The target is translation initiation factor IF-3 from Lactobacillales, possibly a single domain of it.

Target sequence: MTHKEQPQQQQDLINDRIRAREVRLITDDGDQGIMPKAEAQAIADEQELDLVLVQANAKPPVAKIMDYGKLRIRLYTI

Starting nanobody, numbered sequentially along the chain: EVQLVESGGGLVQAGGSLRLSCVASGITSSLERMAWYRQPPGNERDWVATIYGDRLVYADSVKGRFTVSRDNAKNTLYLQMNSLEPEDTATYYCWDYIRKIWGQGTLVTVSS

Modelled complex:
Amino acid sequence: MTHKEQPQQQQDLINDRIRAREVRLITDDGDQGIMPKAEAQAIADEQELDLVLVQANAKPPVAKIMDYGKLRIRLYTI
Amino acid sequence: EVQLVESGGGLVQAGGSLRLSCVASGITSSLERMAWYRQPPGNERDWVATIYGDRLVYADSVKGRFTVSRDNAKNTLYLQMNSLEPEDTATYYCWDYIRKIWGQGTLVTVSS
């Protein structure tokens, strides 16, 4: 098992699959700090975007707000 | 020096309304990243609502009943609480994410 092969990160990275109570939220405006996951999720939802963990192993995990659906569409175009 | 002072708490009957104020002394810019939290008696502090830039977000338990607003000329954040329930009984705190400070809290008691 190497540090690059942690399959649980893929399953728990987005929106309601994020299990952490708190996240460090980073946006285009910079580091918004540590907040409850529910708060970060509400900020993402208000923008009609997704909350995505980009550093799931950080303490607390680091999250960003992005359009995950756009990423899935791009994966299916090959 | 920046201080946050909440006020407007008190005793109110279920179904009633109350408006809380959070005055930010020593701030010369807009209230950009502020939140309301509450701590029910004997419980942990819970998130209530947040101003994030020009966006307003609310915990599910208060959505449709509570409204956050601000008056930058008075350096004041407001929480309008309508249709209050006994479960809303708590000490309410404002929080400034930029300056990392809490207010002193104001007690809201909702009686049945």

All structures and binding outcomes here come from computed predictions of the interface, not from measurement.

The first variant changes R to A at position 55, in the binder's CDR2, where the arginine lies against target helix residues E46 and Q47 and forms a salt bridge with E46. Per the model, binding improves on the starting design. A55 touches only E46. Elsewhere, binder K100 gains a hydrogen bond to the backbone of target D31, and binder E44 loses its salt bridge with target R21. An exposed salt bridge may repay little of the cost of ordering a long side chain. This variant becomes the parent.

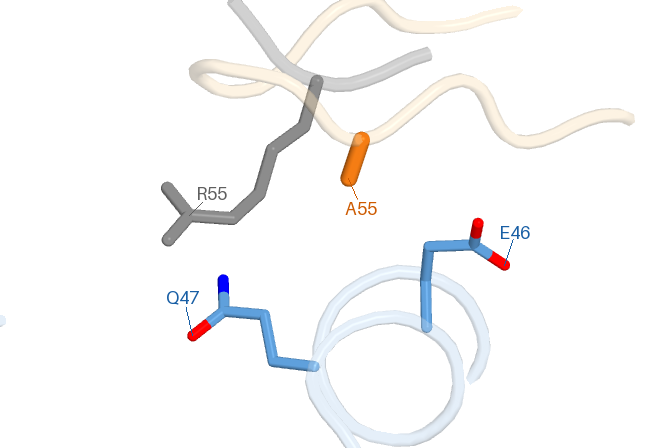
R to A at position 55, with the old side chain in gray, the new one in orange and target E46 and Q47 in blue. The close-ups each come from a single predicted structure, whose polar contacts are dashed; only those that persist from model to model count as bonds in the text.

R33, in the binder's CDR1, contacts target loop residue D29 and pairs with its charge. Following substitution of R to S at position 33, the target is predicted to be bound far less well than by the parent. No reliable pose emerges, probably because serine has neither the reach nor the charge to engage D29.

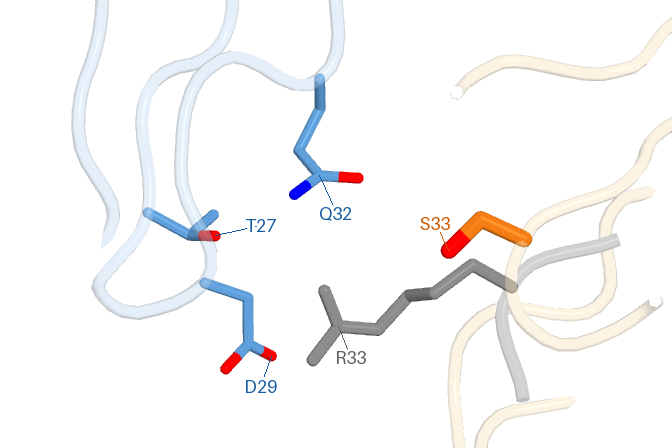
R to S at position 33, with target T27, D29 and Q32.

In CDR2, binder Y52 hydrogen bonds to target T27 and rests on I43. The variant with Y to I at position 52 has much lower predicted affinity than the parent. The model cannot place it with confidence. Isoleucine preserves hydrophobicity, but its short, branched shape may be a poor replacement for a flat ring.

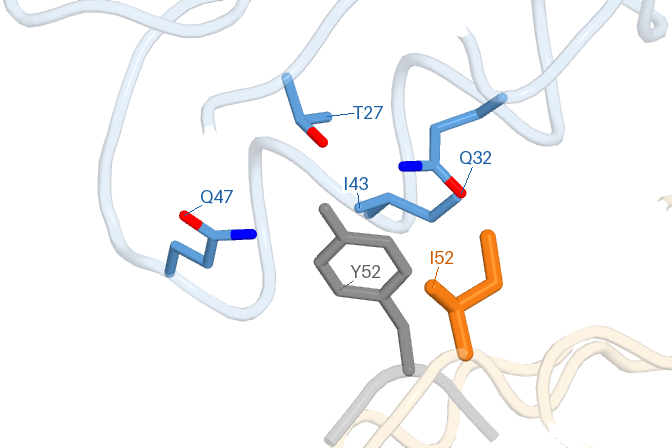
Y to I at position 52, with target T27, Q32, I43 and Q47.

Binder T50, also in CDR2, hydrogen bonds to target helix residue E39. For T to V at position 50, the computed effect on binding is strongly unfavorable, and the pose is uncertain. Valine nearly matches threonine in shape but has a methyl in place of the hydroxyl, which suggests that the E39 carboxylate needs a polar partner here.

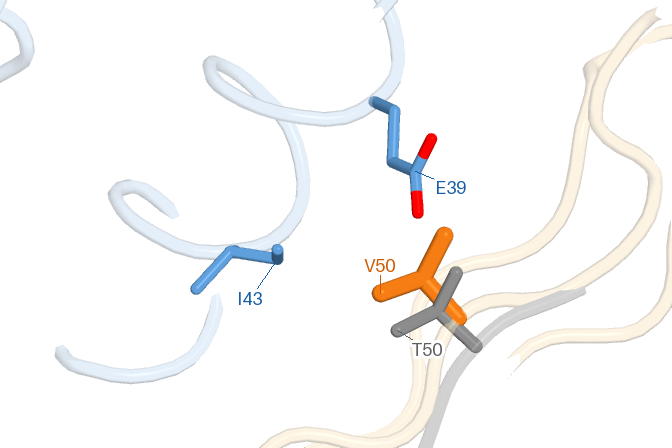
T to V at position 50, laid onto the parent's pose, with target E39 and I43.

Y to L at position 52 again replaces the tyrosine that contacts target T27 and I43. Taken on its own, the substitution appears to disfavor binding in the model. L52 lies against target Q32 and I43 but has no contact with T27. Leucine branches farther from the backbone than isoleucine and may fill the ring's space better, though still incompletely.

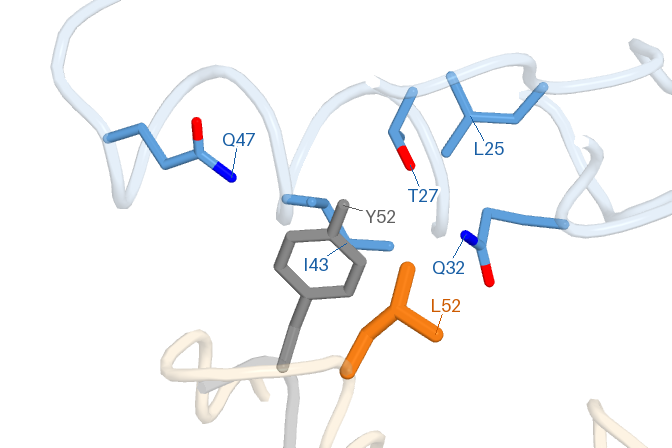
Y to L at position 52, with target L25, T27, Q32, I43 and Q47.

T to I at position 50 exchanges the hydroxyl that bonds to target E39 for a larger, nonpolar group. Against the parent, this variant likely loses on binding by a wide margin, and no dependable complex is predicted. As with valine, the missing hydrogen bond is the simplest explanation.

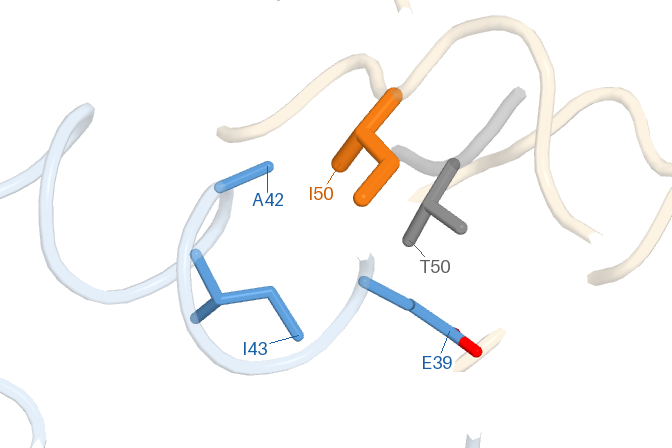
T to I at position 50, with target E39, A42 and I43.

Y to V at position 52 puts a small aliphatic residue where the ring meets target T27 and I43. Modelled binding drops sharply relative to the parent, and the binder has no well-defined placement. Valine is probably too short to span these target residues.

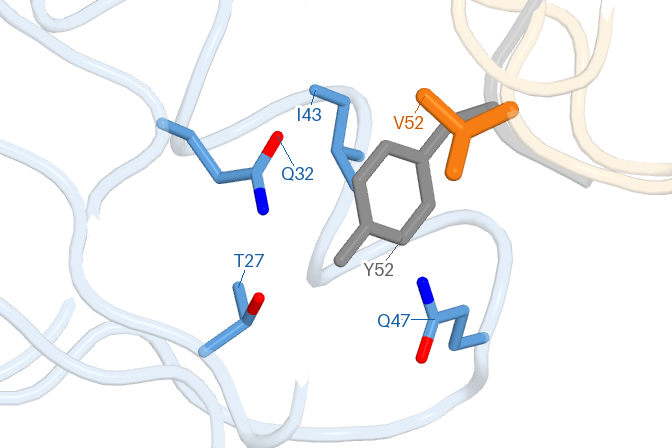
Y to V at position 52, laid onto the parent's pose, with target T27, Q32, I43 and Q47.

Y to F at position 52 removes the hydroxyl bonded to target T27 and keeps the ring that touches I43. The target is expected to be bound better than by the parent. F52 sits against target T27, Q32 and I43. Together with the aliphatic variants, this suggests that the site rewards a broad aromatic surface and does not need the hydrogen bond. The variant, carrying A55 and F52, becomes the parent.

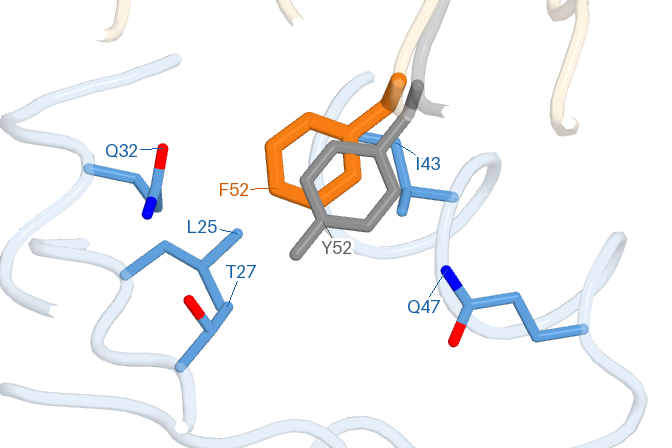
Y to F at position 52, with target L25, T27, Q32, I43 and Q47.

Binder D54, in CDR2, makes no consistent contact with the target. The variant with D to G at position 54 has predicted affinity similar to the parent's. Glycine makes no lasting contact either, as fits a position outside the interface, and the parent is kept.

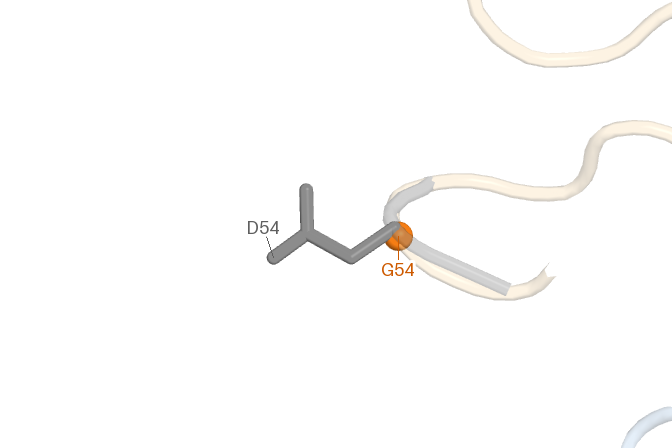
D to G at position 54, with no target residue close enough to draw.

Binder V57, in CDR2, lies on the target helix at A42, I43 and E46. For V to L at position 57, the prediction is strongly unfavorable. Leucine touches the same residues, but binder T50 loses its packing against target E39, and binder F52 its contact with target T27. The longer side chain may push neighboring parts of CDR2 away from the target.

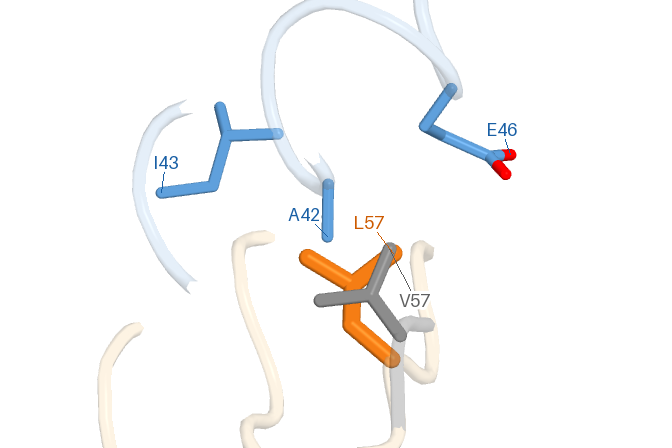
V to L at position 57, with target A42, I43 and E46.

F to T at position 52 replaces the ring that covers target T27, Q32 and I43. In the model, this substitution appears to disfavor binding heavily. T52 reaches only I43. Threonine, isoleucine and valine all branch at the beta carbon and all fare very poorly here, consistent with a need for a longer, flatter side chain.

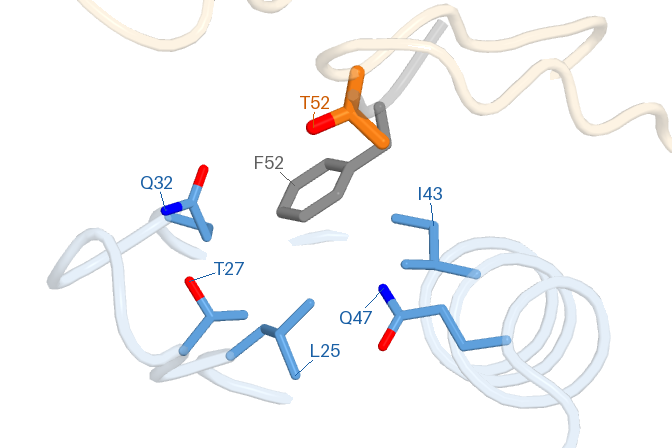
F to T at position 52, with target L25, T27, Q32, I43 and Q47.

In CDR3, binder Y97 touches target M35 and E39 and hydrogen bonds to E39. Against the parent, Y to I at position 97 likely wins on predicted binding. I97 gives up those contacts and settles against target strand residue Q32, while binder R33 loses its packing against target D29 but keeps the salt bridge. The contacts do not readily explain the gain, although a smaller side chain may fit more easily beside Q32. This variant becomes the parent, with A55, F52 and I97.

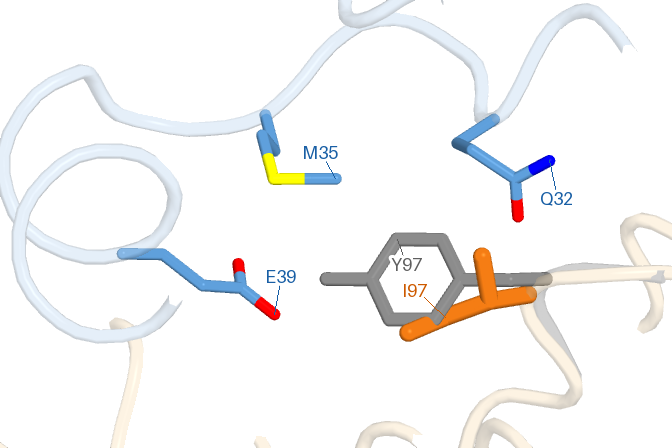
Y to I at position 97, with target Q32, M35 and E39.

Its neighbor in CDR3, I98, has no persistent target contact. With I to N at position 98, modelled binding stays about level with the parent. N98 only grazes target Q32, apparently too lightly to matter, and the substitution is not carried forward.

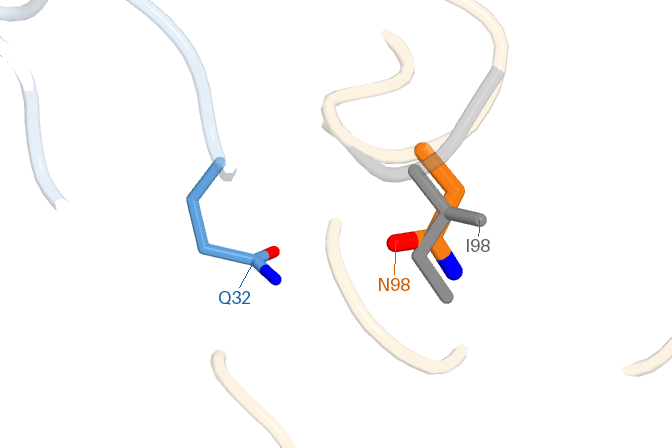
I to N at position 98, with target Q32.

Binder K100, also in CDR3, hydrogen bonds to the backbone of target loop residue D31. Following K to L at position 100, the target is predicted to be bound much more weakly than by the parent. L100 finds no stable contact, and binder I97 no longer rests on target Q32. Lysine may help hold CDR3 in place, with a positive charge that suits this acidic loop.

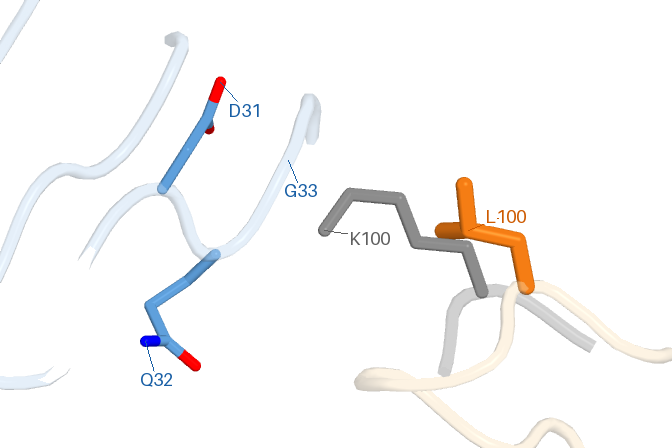
K to L at position 100, with target D31, Q32 and G33.

In the current parent, binder R33 forms a salt bridge with target D29 and both touches and hydrogen bonds to Q32. The variant with R to K at position 33 has similar computed affinity. K33 reproduces all of these interactions, suggesting that either long, positively charged side chain will serve. The parent retains arginine.

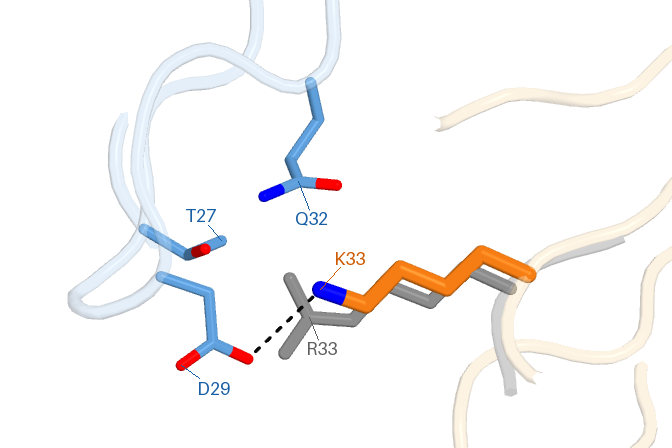
R to K at position 33, with target T27, D29 and Q32.

D to G at position 54 is evaluated again, now alongside I97, with the aspartate still making no regular target contact. The predicted effect is neutral, and the parent stands. G54 likewise stays clear of the target. Binder E44 regains its salt bridge with target R21, while binder K100 loses its bond to the D31 backbone. These changes may offset each other, or that bond may be only part of what lysine contributes.

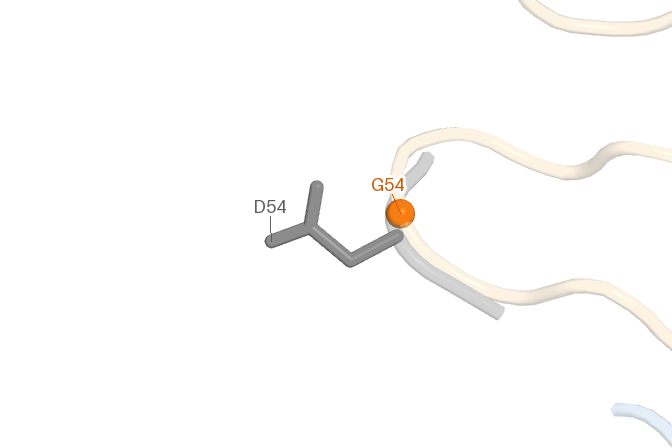
D to G at position 54 in the I97 background, with no target residue close enough to draw.

R to L at position 33 places a nonpolar side chain where arginine engages target D29 and Q32. By itself, the substitution appears to disfavor modelled binding severely, and no trustworthy pose is found. Leucine offers bulk but neither a charge nor a side-chain hydrogen bond. The serine, lysine and leucine results together point to a need for a positive charge within reach of D29.

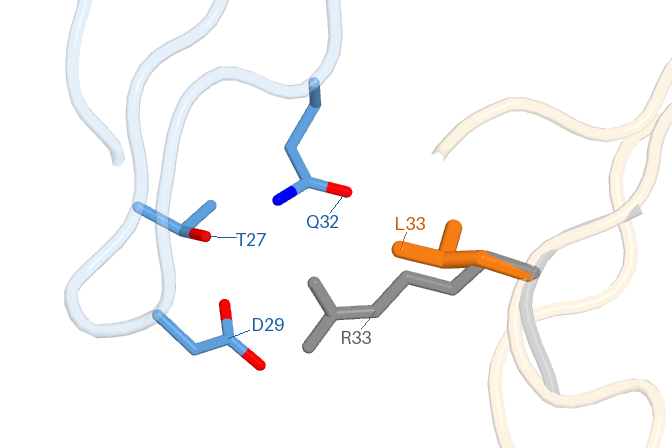
R to L at position 33, laid onto the parent's pose, with target T27, D29 and Q32.

V to Y at position 57 introduces a ring where valine meets target A42, I43 and E46. Against the parent, this variant is predicted to lose badly on binding, and its placement is unresolved. As with leucine, the likely cause is too little room against the helix.

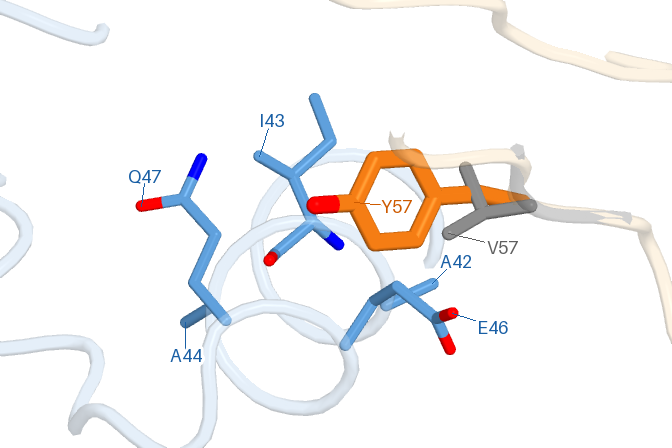
V to Y at position 57, laid onto the parent's pose, with target A42, I43, A44, E46 and Q47.

The best design overall combines R to A at position 55, Y to F at position 52 and Y to I at position 97. It is predicted to bind far better than the starting nanobody, and its interface is modelled with confidence.

Final sequence: EVQLVESGGGLVQAGGSLRLSCVASGITSSLERMAWYRQPPGNERDWVATIFGDALVYADSVKGRFTVSRDNAKNTLYLQMNSLEPEDTATYYCWDIIRKIWGQGTLVTVSS

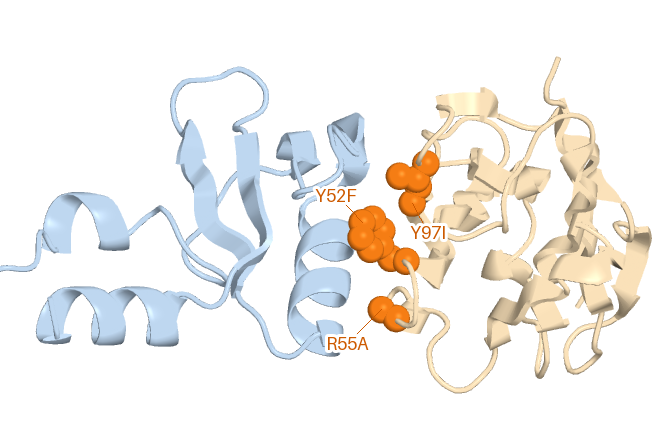
The whole final complex, with the target in pale blue, the binder in pale orange and the side chains that differ from the start as orange spheres.

For this target, the predictions favor an aromatic center flanked by specific polar contacts. Phenylalanine at binder position 52 covers target L25, T27, Q32 and I43 in the final model and is preferred over tyrosine. The target's acidic loop is best met by arginine or lysine at binder position 33, paired with D29, and by lysine at position 100, near D31. Along the target helix, the model favors threonine at binder position 50 to hydrogen bond with E39, a compact valine at 57, and alanine over arginine at 55. Isoleucine is preferred over tyrosine at binder position 97, beside target Q32. Framework Y37 and W47 also contact the target around E39, but neither is varied, while binder positions 54 and 98 tolerate the substitutions tried. The predictions argue against removing the positive charge at binder position 33 or 100, losing the hydroxyl at 50, replacing the ring at 52 with a nonaromatic side chain, or adding bulk at 57.